Mutating a nanobody against ribonuclease VapC

The target was the ribonuclease VapC from Nitrospirillum amazonense: MLTARRLYVDANIIIYFFKAGGVLQQKAIEAFSYAQANRIPLITSELTVAECLFGPHKAGNQALVEGYRQLFHELGIFQLVPIKLQTIEAAARLGAHHQIKLMDALHVATAIEAGCDSLLTNDLKIRAGVDVQIIQFSGL

The starting binder was a nanobody, numbered sequentially rather than by an antibody scheme: QVQLQESGGGLVQAGGSLRLSCAVSGIPLVLNVMYWYRQAPGKQRELVAIIDISSNTEYADSAKGRFTISRDNTKNTVYLQMDNLKPEDTAVYYCNAQLLITHYWGQGTQVTVSS

Here is the predicted structure of the unmutated complex.
Amino acid sequence: MLTARRLYVDANIIIYFFKAGGVLQQKAIEAFSYAQANRIPLITSELTVAECLFGPHKAGNQALVEGYRQLFHELGIFQLVPIKLQTIEAAARLGAHHQIKLMDALHVATAIEAGCDSLLTNDLKIRAGVDVQIIQFSGL
Amino acid sequence: QVQLQESGGGLVQAGGSLRLSCAVSGIPLVLNVMYWYRQAPGKQRELVAIIDISSNTEYADSAKGRFTISRDNTKNTVYLQMDNLKPEDTAVYYCNAQLLITHYWGQGTQVTVSS
């Protein structure tokens, strides 16, 4: 079902993957398994790491913190892209032009810089112009 | 790096019980479907039990009613409780962790059931 060649994954989809049970977790597992089986690189950014870790740190949930760290640093499921000043500046231009939130613009700019043709999200308001296809998680 | 270490095997009389453990490191156990397999000398490896991410369990017919798979995500450990053991349960028992499409194997633990 995914037609991507390099897929950028936003934080909410990764958070769904970690949640026990439920339809959202199963859909995330299926999407990531499909990507692995078809050798579609799963790409995300250093911003995503912060987004995933913030809640667990606020809650003092060290087991969940360690789980996300293993996911991002040890398992090789996702390729992490560093956030460069050039990317930050591109995000400011893109966000202003498309009238999207700066955090969304940072993800889109990072996806473009990493050569992703697609961005998987559950955010209905995210836009990327013609450079990256937005794939809605709800439509999977 | 991902490592699975089985323990708890040994020699037991028929009718006895053993509890096998599989300690998992380098991977968050909560994301895994976990399996126990066994292989007797001269036979093919066969599935014994499955516990999925939601803790639903499935058993081979030969294990139903006698074996119980369980998991403790806080200890990153999976267990196989084996009751009413029979000589035909003699085998090397392996745990297997599945994350997405990738499988990781332990080295196995020997279970021997004497008459």

The site was largely helical, with hydrophobic target residues (F17, F18, I29, F32, L75, I77) alongside polar ones (Q25, Q36, Q70, E74). The binder met it mainly through CDR1 and CDR3. Each step mutated the template, meaning the best design so far. All structures and outcomes here are model predictions, untested by experiment.

1. The first step was I27T/I53F. Binder I27, in CDR1, rested on target L75, while I53, in CDR2, grazed target Q25 and I29. The result was a predicted gain, and the variant became the template. T27 kept the L75 contact, and F53 lay against target Q25, Q26 and I29. Binder V30 also gained contact with target A20 and a backbone hydrogen bond to Q25. The broad ring probably covered this helix better, though its effect was not separated from that of T27.

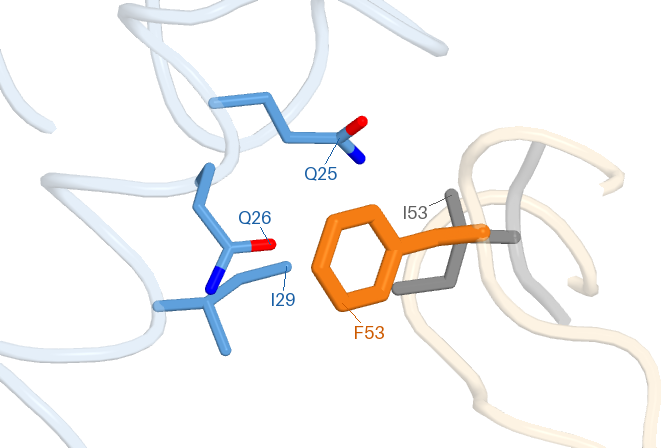
I53F beside target Q25, Q26 and I29, with the old side chain gray, the new one orange and target residues blue. The close-ups each come from a single predicted structure, whose polar contacts are dashed; the text goes by what most predictions agree on, which may be fewer bonds.

2. G26Y/L100M/I101T altered CDR1 and CDR3. Binder G26 skimmed target Q70, E74 and L75. L100 nestled among target F17, I29, F32, Q36 and I77, and I101 met S33, Q36 and A37, its backbone hydrogen-bonding to Q36. A large predicted loss followed, so the template stayed. The variant could not be placed reliably. Flexible methionine and small, polar threonine may have filled the CDR3 site poorly.

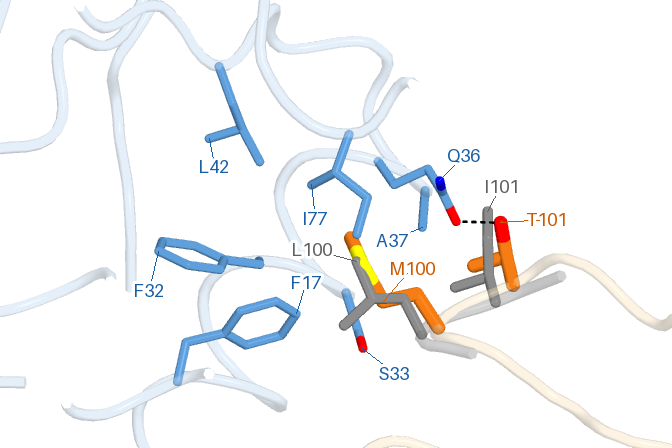
L100M/I101T near target F17, F32, Q36 and I77.

3. P28S/L31F/I101S replaced binder P28, which contacted target F18, G67 and Q70, L31, which leaned on target F17 and F18, and I101, beside target Q36. The variant was predicted to bind much more weakly and was dropped. Its position was uncertain, but losing proline may have loosened CDR1, and phenylalanine may have crowded the target's aromatic pair.

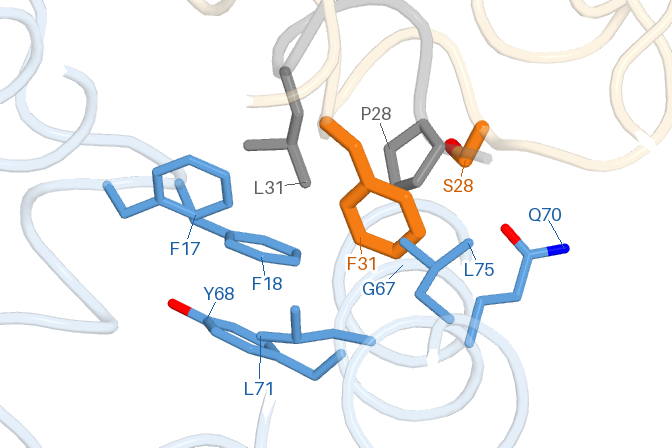
L31F/P28S near target F17, F18, G67 and Q70.

4. In T27D/L100I/I101T, the original residues were binder T27, on target L75, and the CDR3 pair around target F32 and Q36. The predicted loss was large, and none of the mutations was kept. No dependable binding mode emerged. Aspartate is costly to bury against leucine, and isoleucine branches closer to the backbone than leucine does, so either could have spoiled the fit.

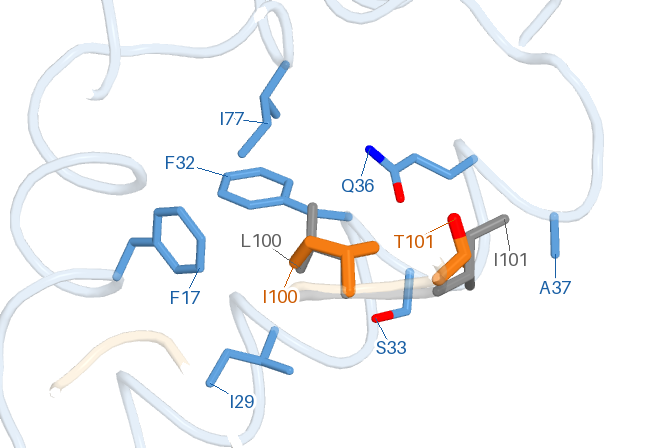
L100I/I101T, overlaid on the earlier design's pose, with target F17, F32 and Q36.

5. T27H/F53L/S54L changed binder T27, on target L75, F53, along target Q25, Q26 and I29, and S54, which brushed target G21. Much weaker binding was predicted, leaving the template unchanged. With no trustworthy pose, the cause was unclear, although the lost ring and added bulk beside the target's glycine loop were candidates.

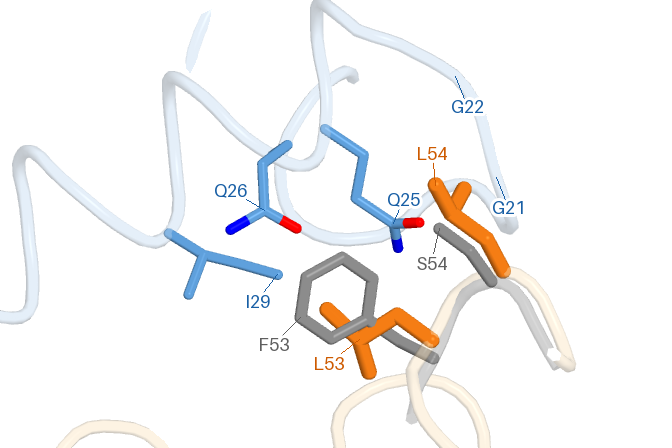
F53L/S54L near target G21, Q25, Q26 and I29.

6. F53H/E58D/H103F paired a mutation at binder F53, on the target's Q25 helix, with two at residues lacking steady target contact. This variant was predicted to bind more tightly and became the template. H53 retained target Q25 and I29 but not Q26, and binder S54 gained a hydrogen bond to the backbone of target G21. A smaller, more polar ring plausibly suited this partly polar surface. D58 and F103 stayed off the interface, though indirect effects remained possible.

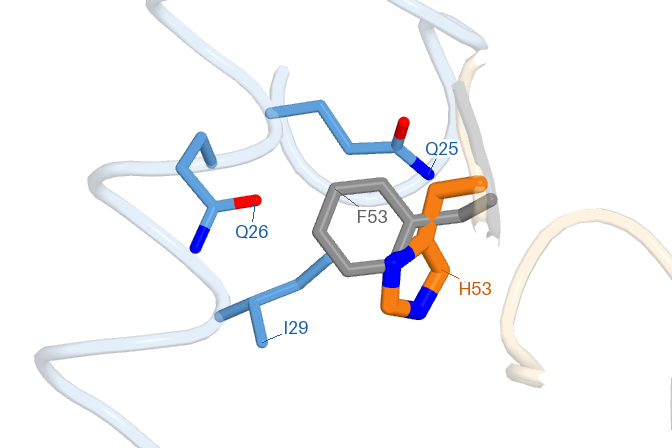
F53H beside target Q25, Q26 and I29.

7. Next came T27I/P28S/H53L. Binder T27 touched target L75, P28 touched F18 and G67, and H53 touched Q25 and I29. The outcome was a large predicted loss, and the template was retained. I27 still met L75, but S28 made a backbone hydrogen bond to target Q70, and L53 shifted to F17 and I29. Binder V30 traded target A20 and its Q25 hydrogen bond for A63, while L31 reached G67 and L71. The binder had apparently slipped, perhaps for want of the proline or the histidine ring.

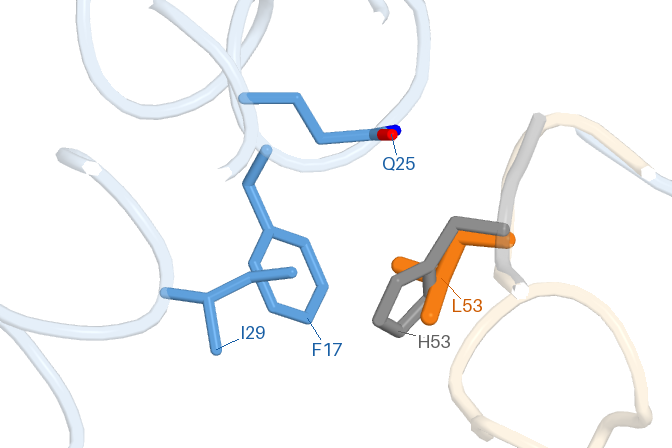
H53L with target F17, Q25 and I29, the old binder overlaid on the new pose.

8. G26K/V30I/S54G involved binder G26, marginally touching target Q70, E74 and L75, V30, against target F18 and A20, and S54, hydrogen-bonded to target G21. A predicted gain made this the new template. K26 formed a salt bridge with target E74. I30 preserved valine's contacts, including the backbone hydrogen bond to target Q25, while G54 only grazed G21. The charge pair was a likely contributor, perhaps helped by isoleucine's extra carbon.

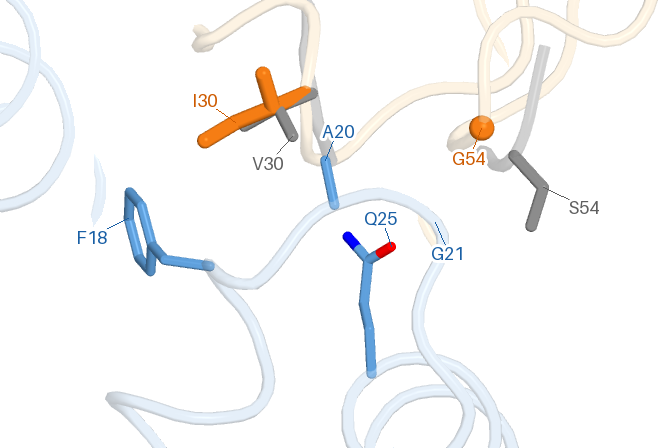
V30I/S54G near target F18, A20, G21 and Q25.

9. K26G/I30V/H53I restored starting residues in place of binder K26, paired with target E74, I30, on target F18 and A20, and H53, on target Q25 and I29. Predicted binding fell sharply, and the variant was discarded. I53 still touched Q25 and I29, but the salt bridge vanished and V30 held only F18, without the Q25 hydrogen bond. CDR1 had probably lost much of its anchoring.

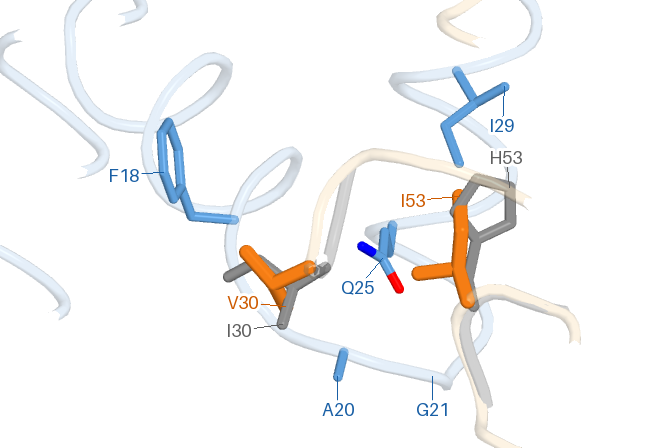
H53I/I30V near target F18, A20, Q25 and I29.

10. K26G/H53K/G54S mutated the binder's partner for target E74, its ring on target Q25 and I29, and the glycine near target G21. This brought a large predicted loss and was not adopted. The salt bridge was gone, K53 touched only I29, and S54 did not recover its hydrogen bond. Binder I30, although unchanged, lost target A20 and its bond to Q25, suggesting that the mutations had also unsettled the neighboring contacts.

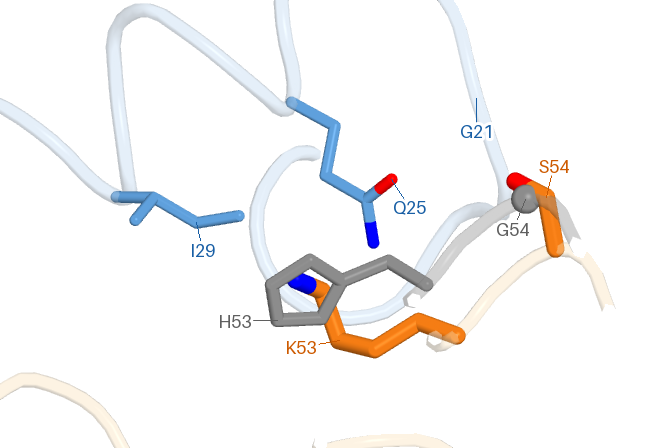
H53K/G54S near target G21, Q25 and I29.

11. K26I/H53K again replaced binder K26, at target E74, and H53, at target Q25 and I29. The variant was predicted to bind far more weakly, so the template stood. I26 lay on target Q70 and L75, and K53 added contact with target F17 and a hydrogen bond to its backbone. Binder I30 moved from target A20 toward Q70, L71 and L75, while T27 lost L75 and P28 lost G67. The new contacts apparently could not offset the missing salt bridge and displaced CDR1.

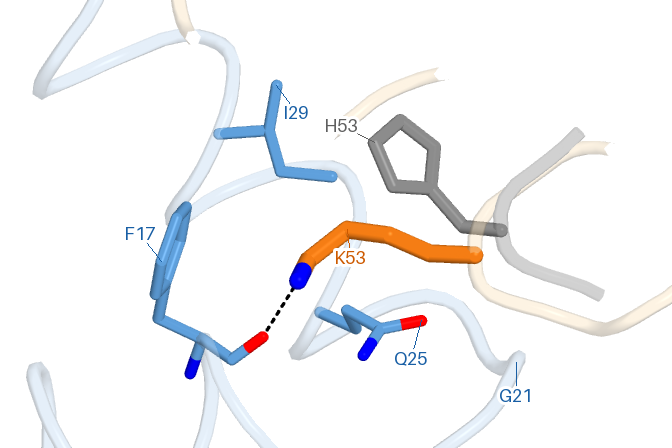
H53K beside target F17, Q25 and I29.

12. L31D/G54T/L99I changed binder L31, on target F17 and F18, G54, near target G21, and L99, in CDR3, on target L75 and I77. A large predicted loss ruled it out. The complex could not be modelled with confidence, but a carboxylate against the phenylalanines was a plausible cause, since it would shed water without finding a partner.

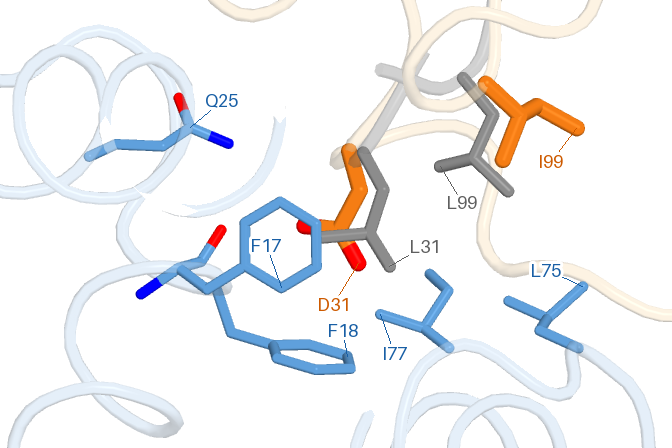
L31D/L99I, overlaid on the earlier design's pose, with target F17, F18, L75 and I77.

13. K26D/I101R put charges in place of binder K26, salt-bridged to target E74, and I101, against target S33, Q36 and A37. Predicted binding was much weaker, and the template remained. No reliable pose was found. Aspartate would be expected to repel E74, and arginine may have fitted poorly where a compact hydrophobic residue had sat.

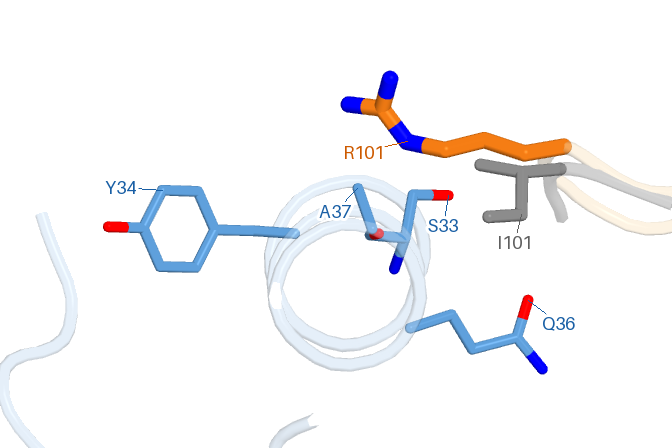
I101R, overlaid on the earlier design's pose, with target S33, Q36 and A37.

14. I30Y/L31M/L100Y replaced binder I30 and L31, both on target F18, and L100, between target F17, I29 and F32. The variant was set aside after a large predicted loss. Its placement was unresolved, though the tyrosines may have been too bulky for spaces that suited branched aliphatic residues.

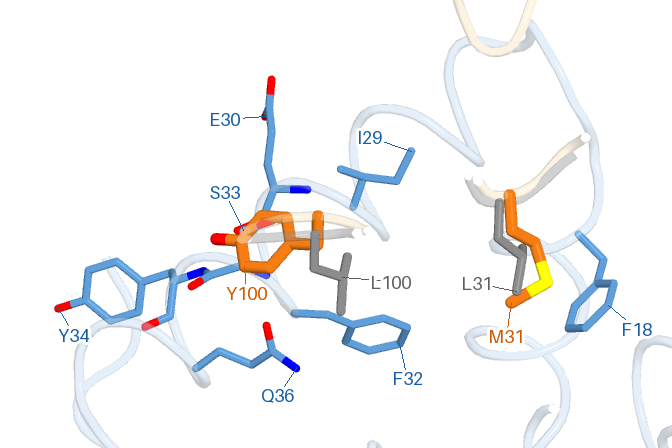
L100Y/L31M, overlaid on the earlier design's pose, with target F18, I29, F32 and Q36.

15. L99F/L100A mutated binder L99, on target L75 and I77, and L100, in the adjoining hydrophobic patch. The predicted loss was large, and neither mutation was carried forward. Again the pose was uncertain. Alanine probably left a gap that a larger neighbor could not fill.

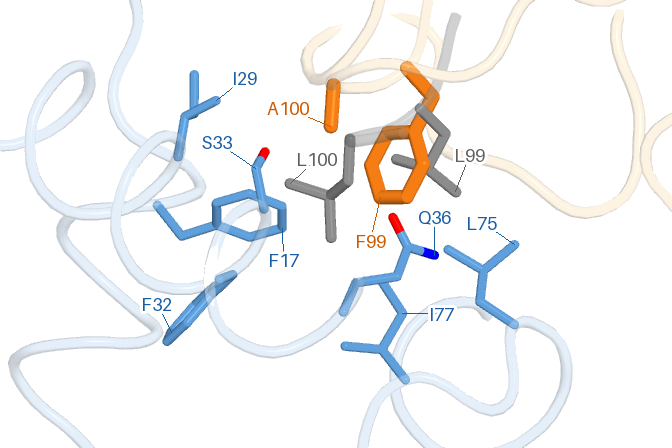
L100A/L99F near target F17, F32, L75 and I77.

The best design came from step 8 and carried G26K/I27T/V30I/I53H/S54G/E58D/H103F. It had a confidently modelled interface and was predicted to bind much more tightly than the starting nanobody.

Final sequence: QVQLQESGGGLVQAGGSLRLSCAVSKTPLILNVMYWYRQAPGKQRELVAIIDHGSNTDYADSAKGRFTISRDNTKNTVYLQMDNLKPEDTAVYYCNAQLLITFYWGQGTQVTVSS

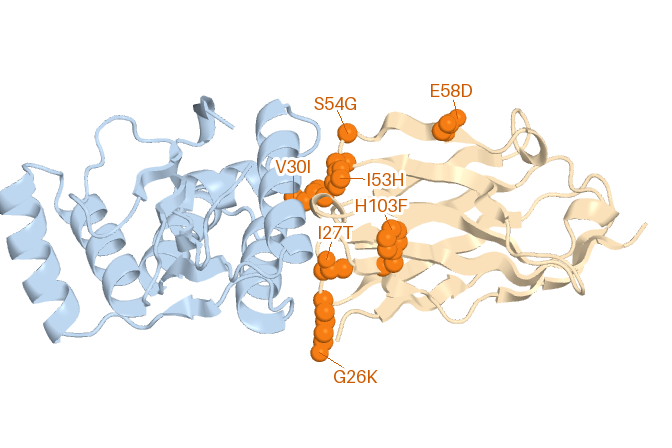
The final complex, with the target pale blue, the binder pale orange and side chains differing from the start as orange spheres.

For this target, the predictions favored an intact hydrophobic core: binder L99 on target L75 and I77, L100 among F17, I29 and F32, and I101 along S33, Q36 and A37. In CDR1 they favored binder P28, I30 and L31 around target F18, with T27 on L75. At the rim, they favored a positive charge at binder position 26 facing target E74, and a ring such as histidine at 53 against target Q25 and I29.

The changes to avoid were charged or resized core residues, removal of P28, leucine, isoleucine or lysine at 53, and shifts that broke the backbone hydrogen bond from binder position 30 to target Q25. Every step combined mutations, so these preferences remain inferences about individual positions.